Redesigning a minibinder against a 4'-phosphopantetheinyl transferase

The target is a Thermomonospora 4'-phosphopantetheinyl transferase, or possibly one domain of it: MSAADGARFTDSGGVDLADALRLGRAAERTGPAVLARALTERELCECRLAGDRFITEAAIRFSIKESVVKALGGLPPGGRLRDIEVGPAAGDALHRRVRLHGPVRERAAARSGEELRAGAAEWAPGLVLGWAIGTTGRS

The starting binder has 77 residues: MSERDRRLIERVKREAVRILQRFFRGDDRRARALERLMRGEEPDEEDVEEVSRELGQSPEELARRFRRFMRAIAEAL

A model of the two together, with the target as the first chain:
Amino acid sequence: MSAADGARFTDSGGVDLADALRLGRAAERTGPAVLARALTERELCECRLAGDRFITEAAIRFSIKESVVKALGGLPPGGRLRDIEVGPAAGDALHRRVRLHGPVRERAAARSGEELRAGAAEWAPGLVLGWAIGTTGRS
Amino acid sequence: MSERDRRLIERVKREAVRILQRFFRGDDRRARALERLMRGEEPDEEDVEEVSRELGQSPEELARRFRRFMRAIAEAL
Repeated sequence: MSAADGARFTDSGGVDLADALRLGRAAERTGPAVLARALTERELCECRLAGDRFITEAAIRFSIKESVVKALGGLPPGGRLRDIEVGPAAGDALHRRVRLHGPVRERAAARSGEELRAGAAEWAPGLVLGWAIGTTGRS
Repeated sequence: MSERDRRLIERVKREAVRILQRFFRGDDRRARALERLMRGEEPDEEDVEEVSRELGQSPEELARRFRRFMRAIAEAL
């Protein structure tokens, strides 16, 4: 099948499961640099503000970033997970704003008429399920 | 909301179920319980008790979390 099977851009959805406990253990073993590669400085600051929920906030952002990658059919050349910036909780902890940068922003803009929505929930202690949907709705 | 967006939301919901089922890999009881909960049906109590034991949550709490999660996806619009 052709790269046009990447018409999954018009399918525009993604879901991802992140394991906050496993992420926390990995950060303890190898240091926090693994988190910094995927998170913007603003995101790192926001995770630090979460205190004892630092790793959970990071897992939320990882699950959303991966869901966005799936919704867009992969990362474009030169794209980074940091190019998918996830905001803090805003009243409704299940929805999160997403801001796109660099090549990822450009790929999303080429999808014309879609608006990206995202969120995540802790399904069970330490297990985060994130989602992203590129909708064409007007309301 | 467009019919395209409705189909997308339903596909995302189904993918979420598939991911959870894969997470519990090889355990048909858990997969059955989650599938029934997704459909709003009552799963077999033995299946739900097994899932509850592993996740440390009551069957009712799991059902509430699942419904809340699916509602949030639907309300993305």

The site lies mostly on the target's strands, where Val15, Leu17, Trp123, Leu129, Trp131 and Ile133 offer a hydrophobic surface, chiefly to the binder's first and fourth helices. All structures and binding changes here are computed, and none has been measured. Each design mutates the parent sequence, meaning the best binder so far. Mutated residues always belong to the binder, and their contact partners to the target.

We begin with R4K in helix 1. Arg4 forms a salt bridge with Glu114, hydrogen-bonds to Ser12 and the Gly134 backbone, and rests against Thr136. Predicted affinity falls relative to the parent sequence. The variant cannot be placed reliably, but lysine may be unable to reproduce arginine's spread of hydrogen bonds.

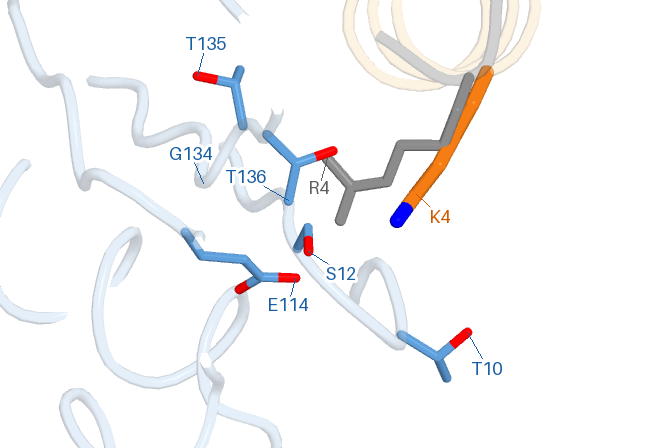
R4K near target Ser12, Glu114, Gly134 and Thr136, with the old side chain gray, the new one orange and target residues blue. Each close-up shows one of several predicted models, with close polar atoms joined by dashes; some don't hold up in repeat predictions, and the text doesn't count them.

V12L enlarges a helix 1 residue that touches Gly13, Val15 and Ile133. The complex is predicted to bind far more tightly, and the mutation is carried forward. Leu12 covers Gly13, Gly14 and Val15, while binder Met38 and Leu55 gain contact with target Trp123. Glycines leave a strand's surface open, and the longer leucine probably fills that space better.

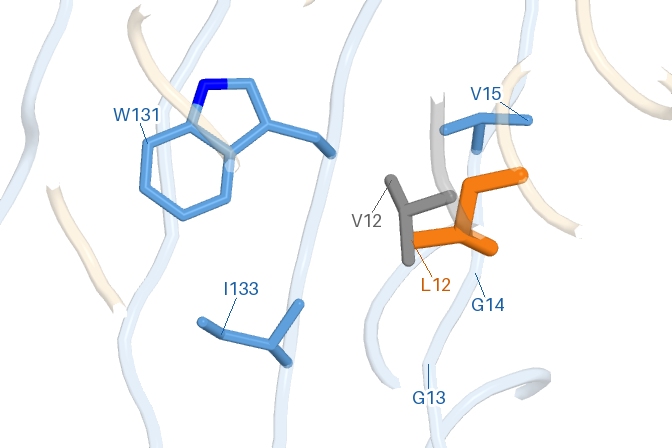
V12L beside target Gly13, Gly14, Val15 and Ile133.

The next design pairs R11E with L34E. Arg11 hydrogen-bonds to the Gly13 backbone, and Leu34, in helix 2, lies against Trp123. This is likely a much poorer binder in the model. Neither glutamate keeps a stable contact. Glutamate cannot donate arginine's hydrogen bond and is a poor partner for an aromatic face, so either mutation could be responsible.

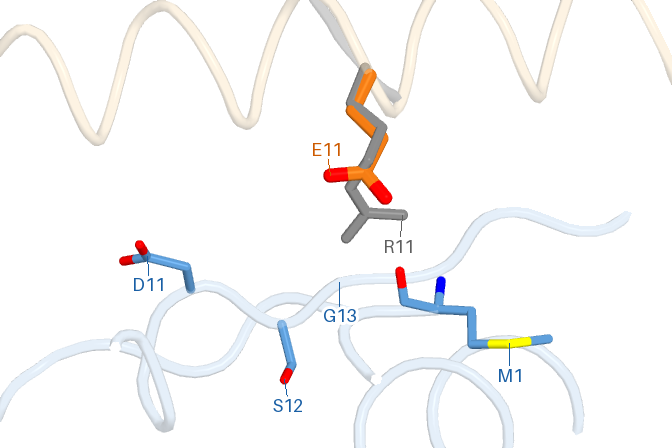
R11E near target Asp11, Ser12 and Gly13.

F23V shrinks a helix 1 side chain that contacts Leu17, Asp19 and Leu127. Introducing it lowers predicted affinity. Val23 only grazes Leu17, and binder Leu20 loses target Leu17 and Leu129. Valine seems too short to reach across this part of the site.

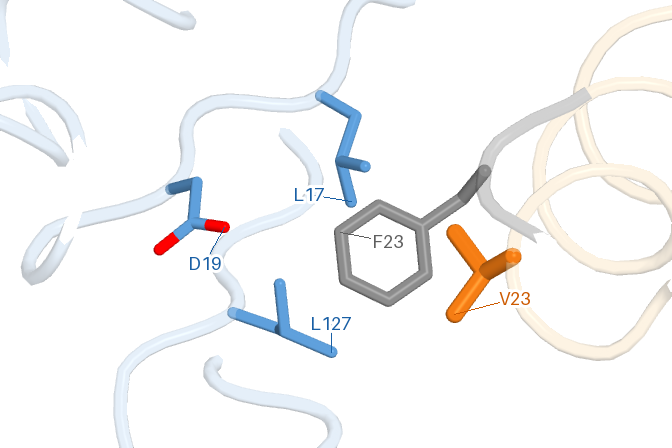
F23V with target Leu17, Asp19 and Leu127.

M38E replaces a helix 2 methionine that leans on Trp123. The computed verdict is sharply reduced binding. Glu38 finds no lasting partner, and binder Leu34 also loses the tryptophan, although other contacts form. The likely problem is a charge beside a hydrophobic cluster.

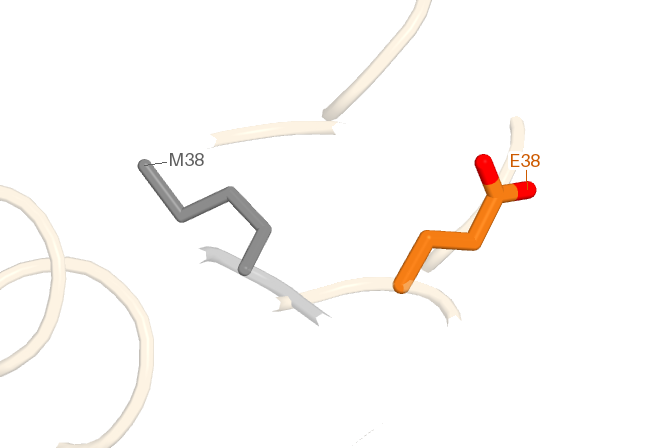
M38E, with the old binder laid onto the new pose and no target residue close enough to draw.

L34F and F66R come together. Leu34 touches Trp123, and Phe66, in helix 4, touches Leu129. Expected affinity decreases greatly. Both new residues contact Trp123, but target Leu129 loses its packing with binder positions 20 and 66. Burying arginine is a plausible cost, though its effect cannot be separated from that of the bulkier Phe34.

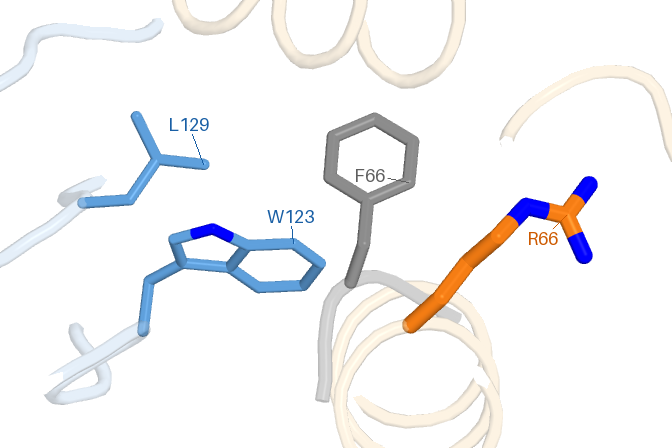
F66R with target Trp123 and Leu129.

Now consider I19Q with M38V. Ile19, in helix 1, sits against Val15 and Leu17, and Met38 against Trp123. Predicted affinity rises, and both mutations join the parent sequence. Gln19 lightly touches Val15, Asp16, Leu17 and Lys70, while Val38 just reaches Trp123. Glutamine may suit these partly polar surroundings, but such faint contacts do not clearly explain the gain.

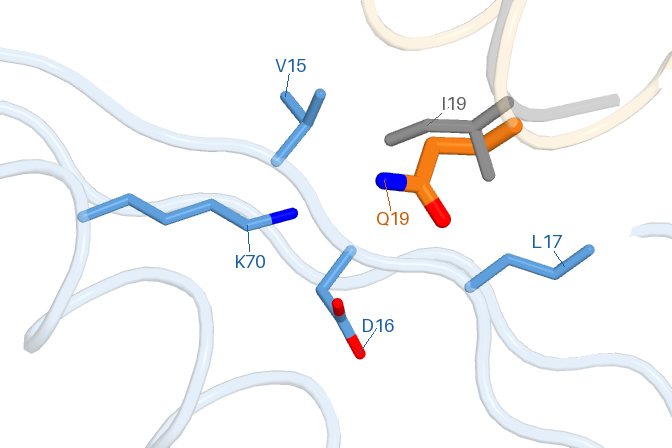
I19Q among target Val15, Asp16, Leu17 and Lys70.

Another design combines L20K, L34Q, R65K and I73M. Leu20 contacts Leu17, Trp123 and Leu129. Leu34 and Arg65 also meet Trp123, with Arg65 bonding to the Glu122 backbone, and Ile73 touches Trp131. The complex is predicted to bind far less tightly. No dependable pose emerges, so the loss of hydrophobic packing by the two leucines is only a possible cause.

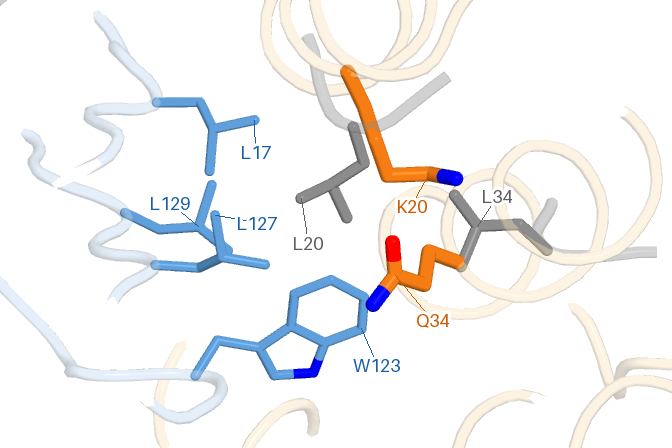
L20K and L34Q near target Leu17, Trp123, Leu127 and Leu129.

R11Q and F66E alter an arginine that now bonds to the Asp11 backbone and the phenylalanine resting on Leu129. The prediction is a much poorer binder, with no trustworthy placement on the target. As in the design containing F66R, a charge at position 66 may be costly, but neither design tests that alone.

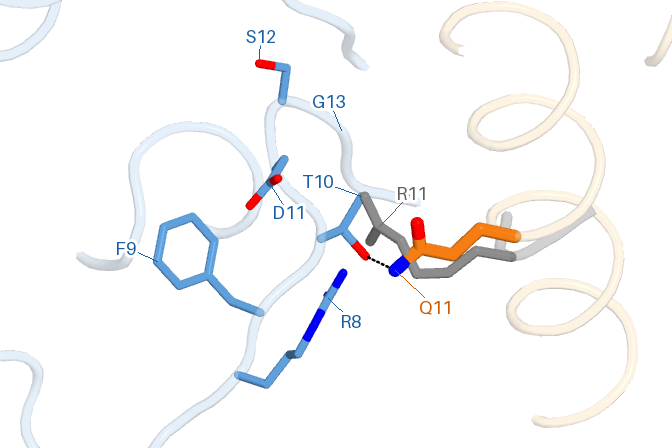
R11Q near target Thr10, Asp11, Ser12 and Gly13.

V38Q, L62I, F69N and I73M mostly concern helix 4. Val38 grazes Trp123, while Leu62 packs against it and hydrogen-bonds to it through the binder backbone. Phe69 spans Val15, Leu129, Gly130 and Trp131, and Ile73 meets Trp131. Together the mutations greatly lower modelled affinity. Gln38 and Ile62 hold no steady contacts, Asn69 shifts to Ala121 and Trp123, and Met73 retains Trp131. Vacating the phenylalanine's hydrophobic patch probably contributes.

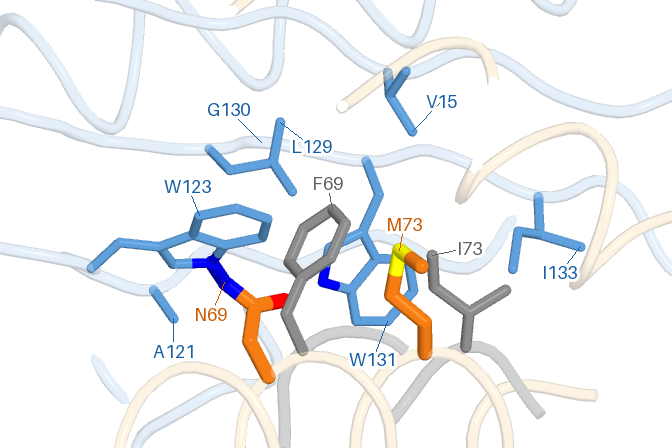
F69N and I73M with target Val15, Ala121, Trp123, Leu129 and Trp131.

R11Y, L62W, R68F and A76Y all introduce aromatic rings. Arg11 bonds to the Asp11 backbone, Leu62 engages Trp123, Arg68 touches Leu94, and Ala76 sits against Arg117 and Trp131. The computed verdict is strongly reduced binding. Tyr11 skims Thr10 and Gly13, Trp62 and Phe68 keep their packing partners, and Tyr76 adds a hydrogen bond to His95. However, the earlier hydrogen bonds at positions 11, 62 and 76 disappear, and binder Phe69 loses target Val15. The added bulk may disturb the fit.

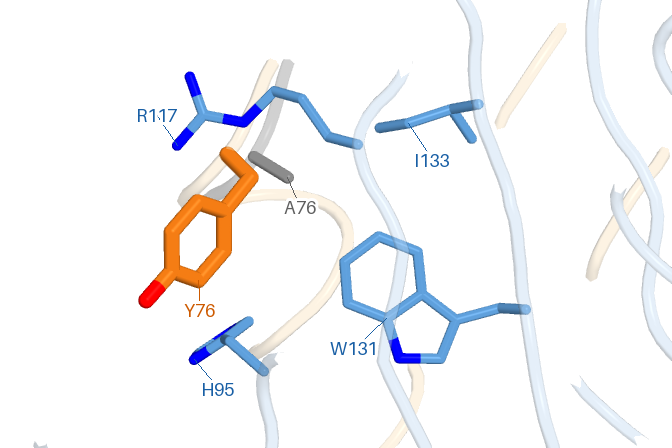
A76Y with target His95, Arg117, Trp131 and Ile133.

R4E reverses the charge of Arg4, which in the current parent sequence only brushes Thr10 and Asp11. Predicted affinity is roughly maintained, and the mutation is not kept. Glu4 has no stable partner. When R4K was tried, Arg4 held a salt bridge and hydrogen bonds, whereas here there is apparently little to lose. A position's importance can depend on the rest of the design.

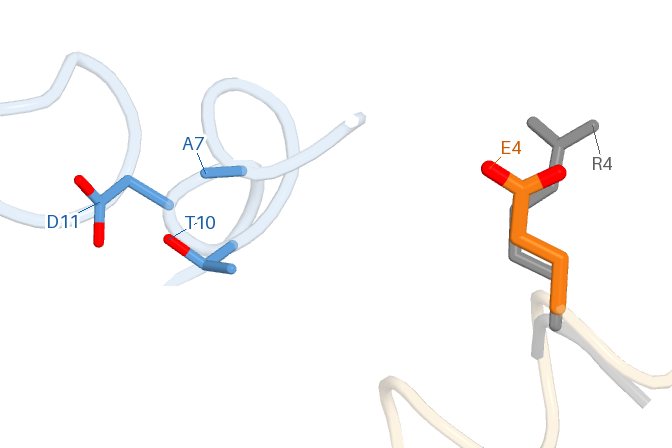
R4E near target Ala7, Thr10 and Asp11.

R68L changes the helix 4 arginine lying against Leu94. Predicted affinity stays about level, and the parent sequence keeps Arg68. Leu68 makes only glancing contact with Leu94, suggesting that this position contributes little.

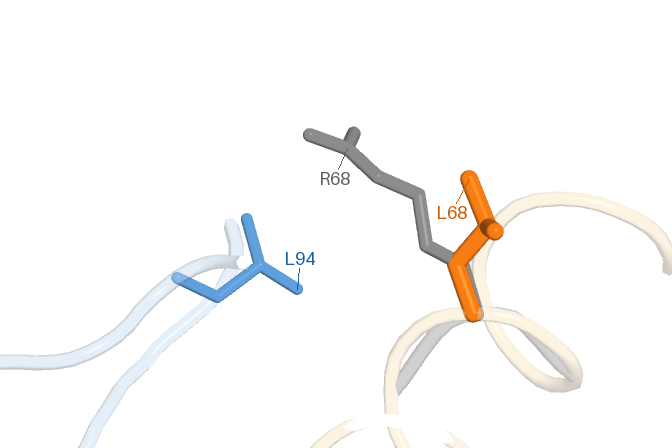
R68L beside target Leu94.

A16L, L20V, F23K and F66M are tried together. Ala16 grazes Val15, Leu20 contacts Leu17, Trp123 and Leu129, Phe23 touches Leu127, and Phe66 touches Leu129. The complex is expected to bind more tightly, and all four are carried forward. Leu16 reaches Leu129, perhaps compensating for the smaller Val20, and Met66 spans Trp123 and Leu129. Lys23 lies along Leu17 and forms a salt bridge with Asp19, despite the like charge of target Arg22 nearby. Lysine offers reach that valine lacked at position 23, although no single mutation can be credited.

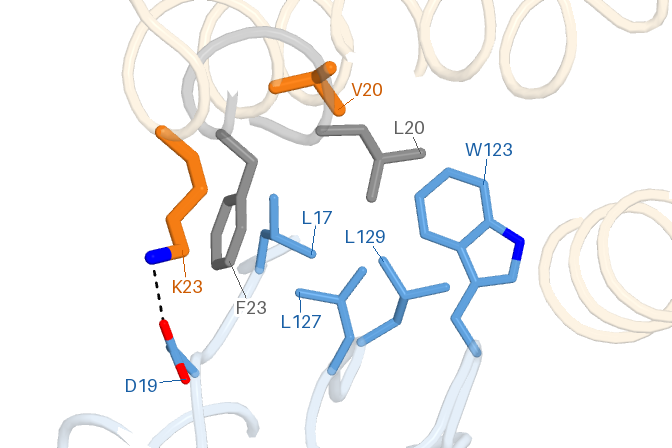
F23K and L20V with target Leu17, Asp19, Trp123, Leu127 and Leu129.

The next design carries L16R, L34F, I73V and A76K. Leu16 touches Leu129 and Leu34 touches Trp123. Ile73 and Ala76 both meet Trp131 and Ile133, and Ala76 also engages Arg117. This is predicted to be a far poorer binder. Its pose is too uncertain to show why, though long, charged side chains at 16 and 76 plausibly suit these largely hydrophobic spots badly.

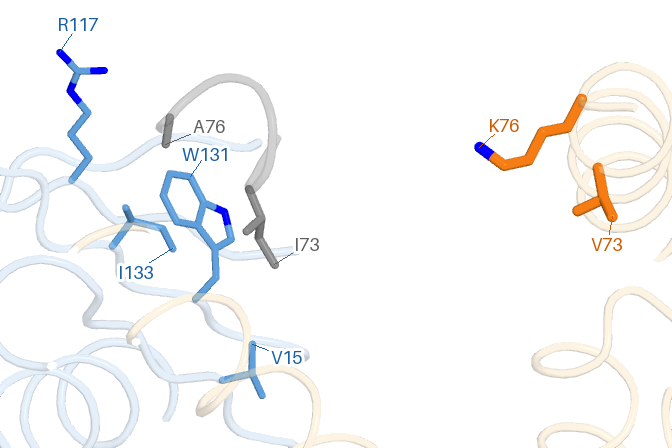
A76K and I73V near target Arg117, Trp131 and Ile133, with the variant laid onto the earlier design's pose.

E15Q accompanies F69E. Glu15, in helix 1, rests on Val15, and Phe69 covers Val15, Leu129, Gly130 and Trp131. Computed affinity decreases steeply. The binder shifts, and Glu69 leaves that patch for Trp123, while Gln15 keeps its packing and adds a hydrogen bond to the Val15 backbone. As with F69N, losing the ring is the likelier cause, though it is not isolated.

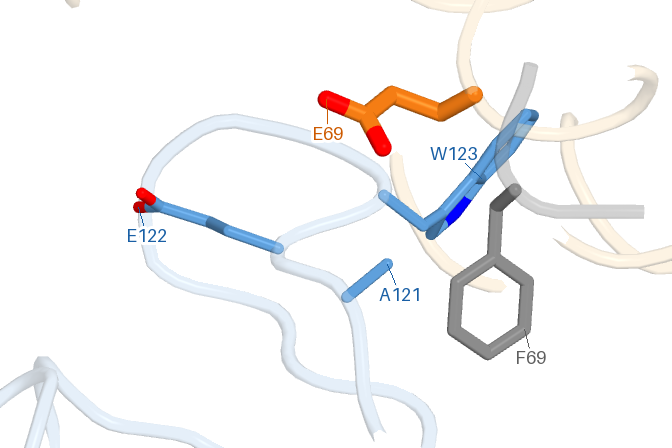
F69E near target Ala121, Glu122 and Trp123, with the old binder laid onto the new pose.

The best design overall carries V12L, A16L, I19Q, L20V, F23K, M38V and F66M, and is predicted to bind far better than the start: MSERDRRLIERLKRELVRQVQRKFRGDDRRARALERLVRGEEPDEEDVEEVSRELGQSPEELARRMRRFMRAIAEAL

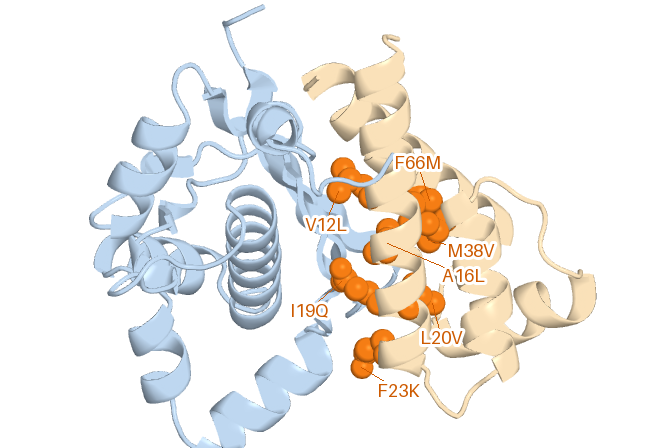
The final complex, with the target pale blue, the binder pale orange and side chains that differ from the start as orange spheres.

The predictions favor a binder that covers the target's strands with well-fitted hydrophobic side chains. The clearest case is leucine at binder position 12, over target Gly13 to Val15. Evidence from combined mutations also supports binder Leu16 and Met66 on target Leu129, binder Leu34 and Leu62 around target Trp123, and binder Phe69, Ile73 and a small Ala76 along target Trp131.

Polar residues appear to fit where they have partners. In the final model, binder Arg11, Gln19 and Arg65 hydrogen-bond to the target backbone, and binder Lys23 pairs with target Asp19. Positions 4 and 68 look tolerant when only lightly engaged. The predictions disfavor a short valine at 23 and a glutamate at 38. With less certainty about the individual causes, they also disfavor charges at 16, 34, 66 or 69, and adding several bulky rings at once.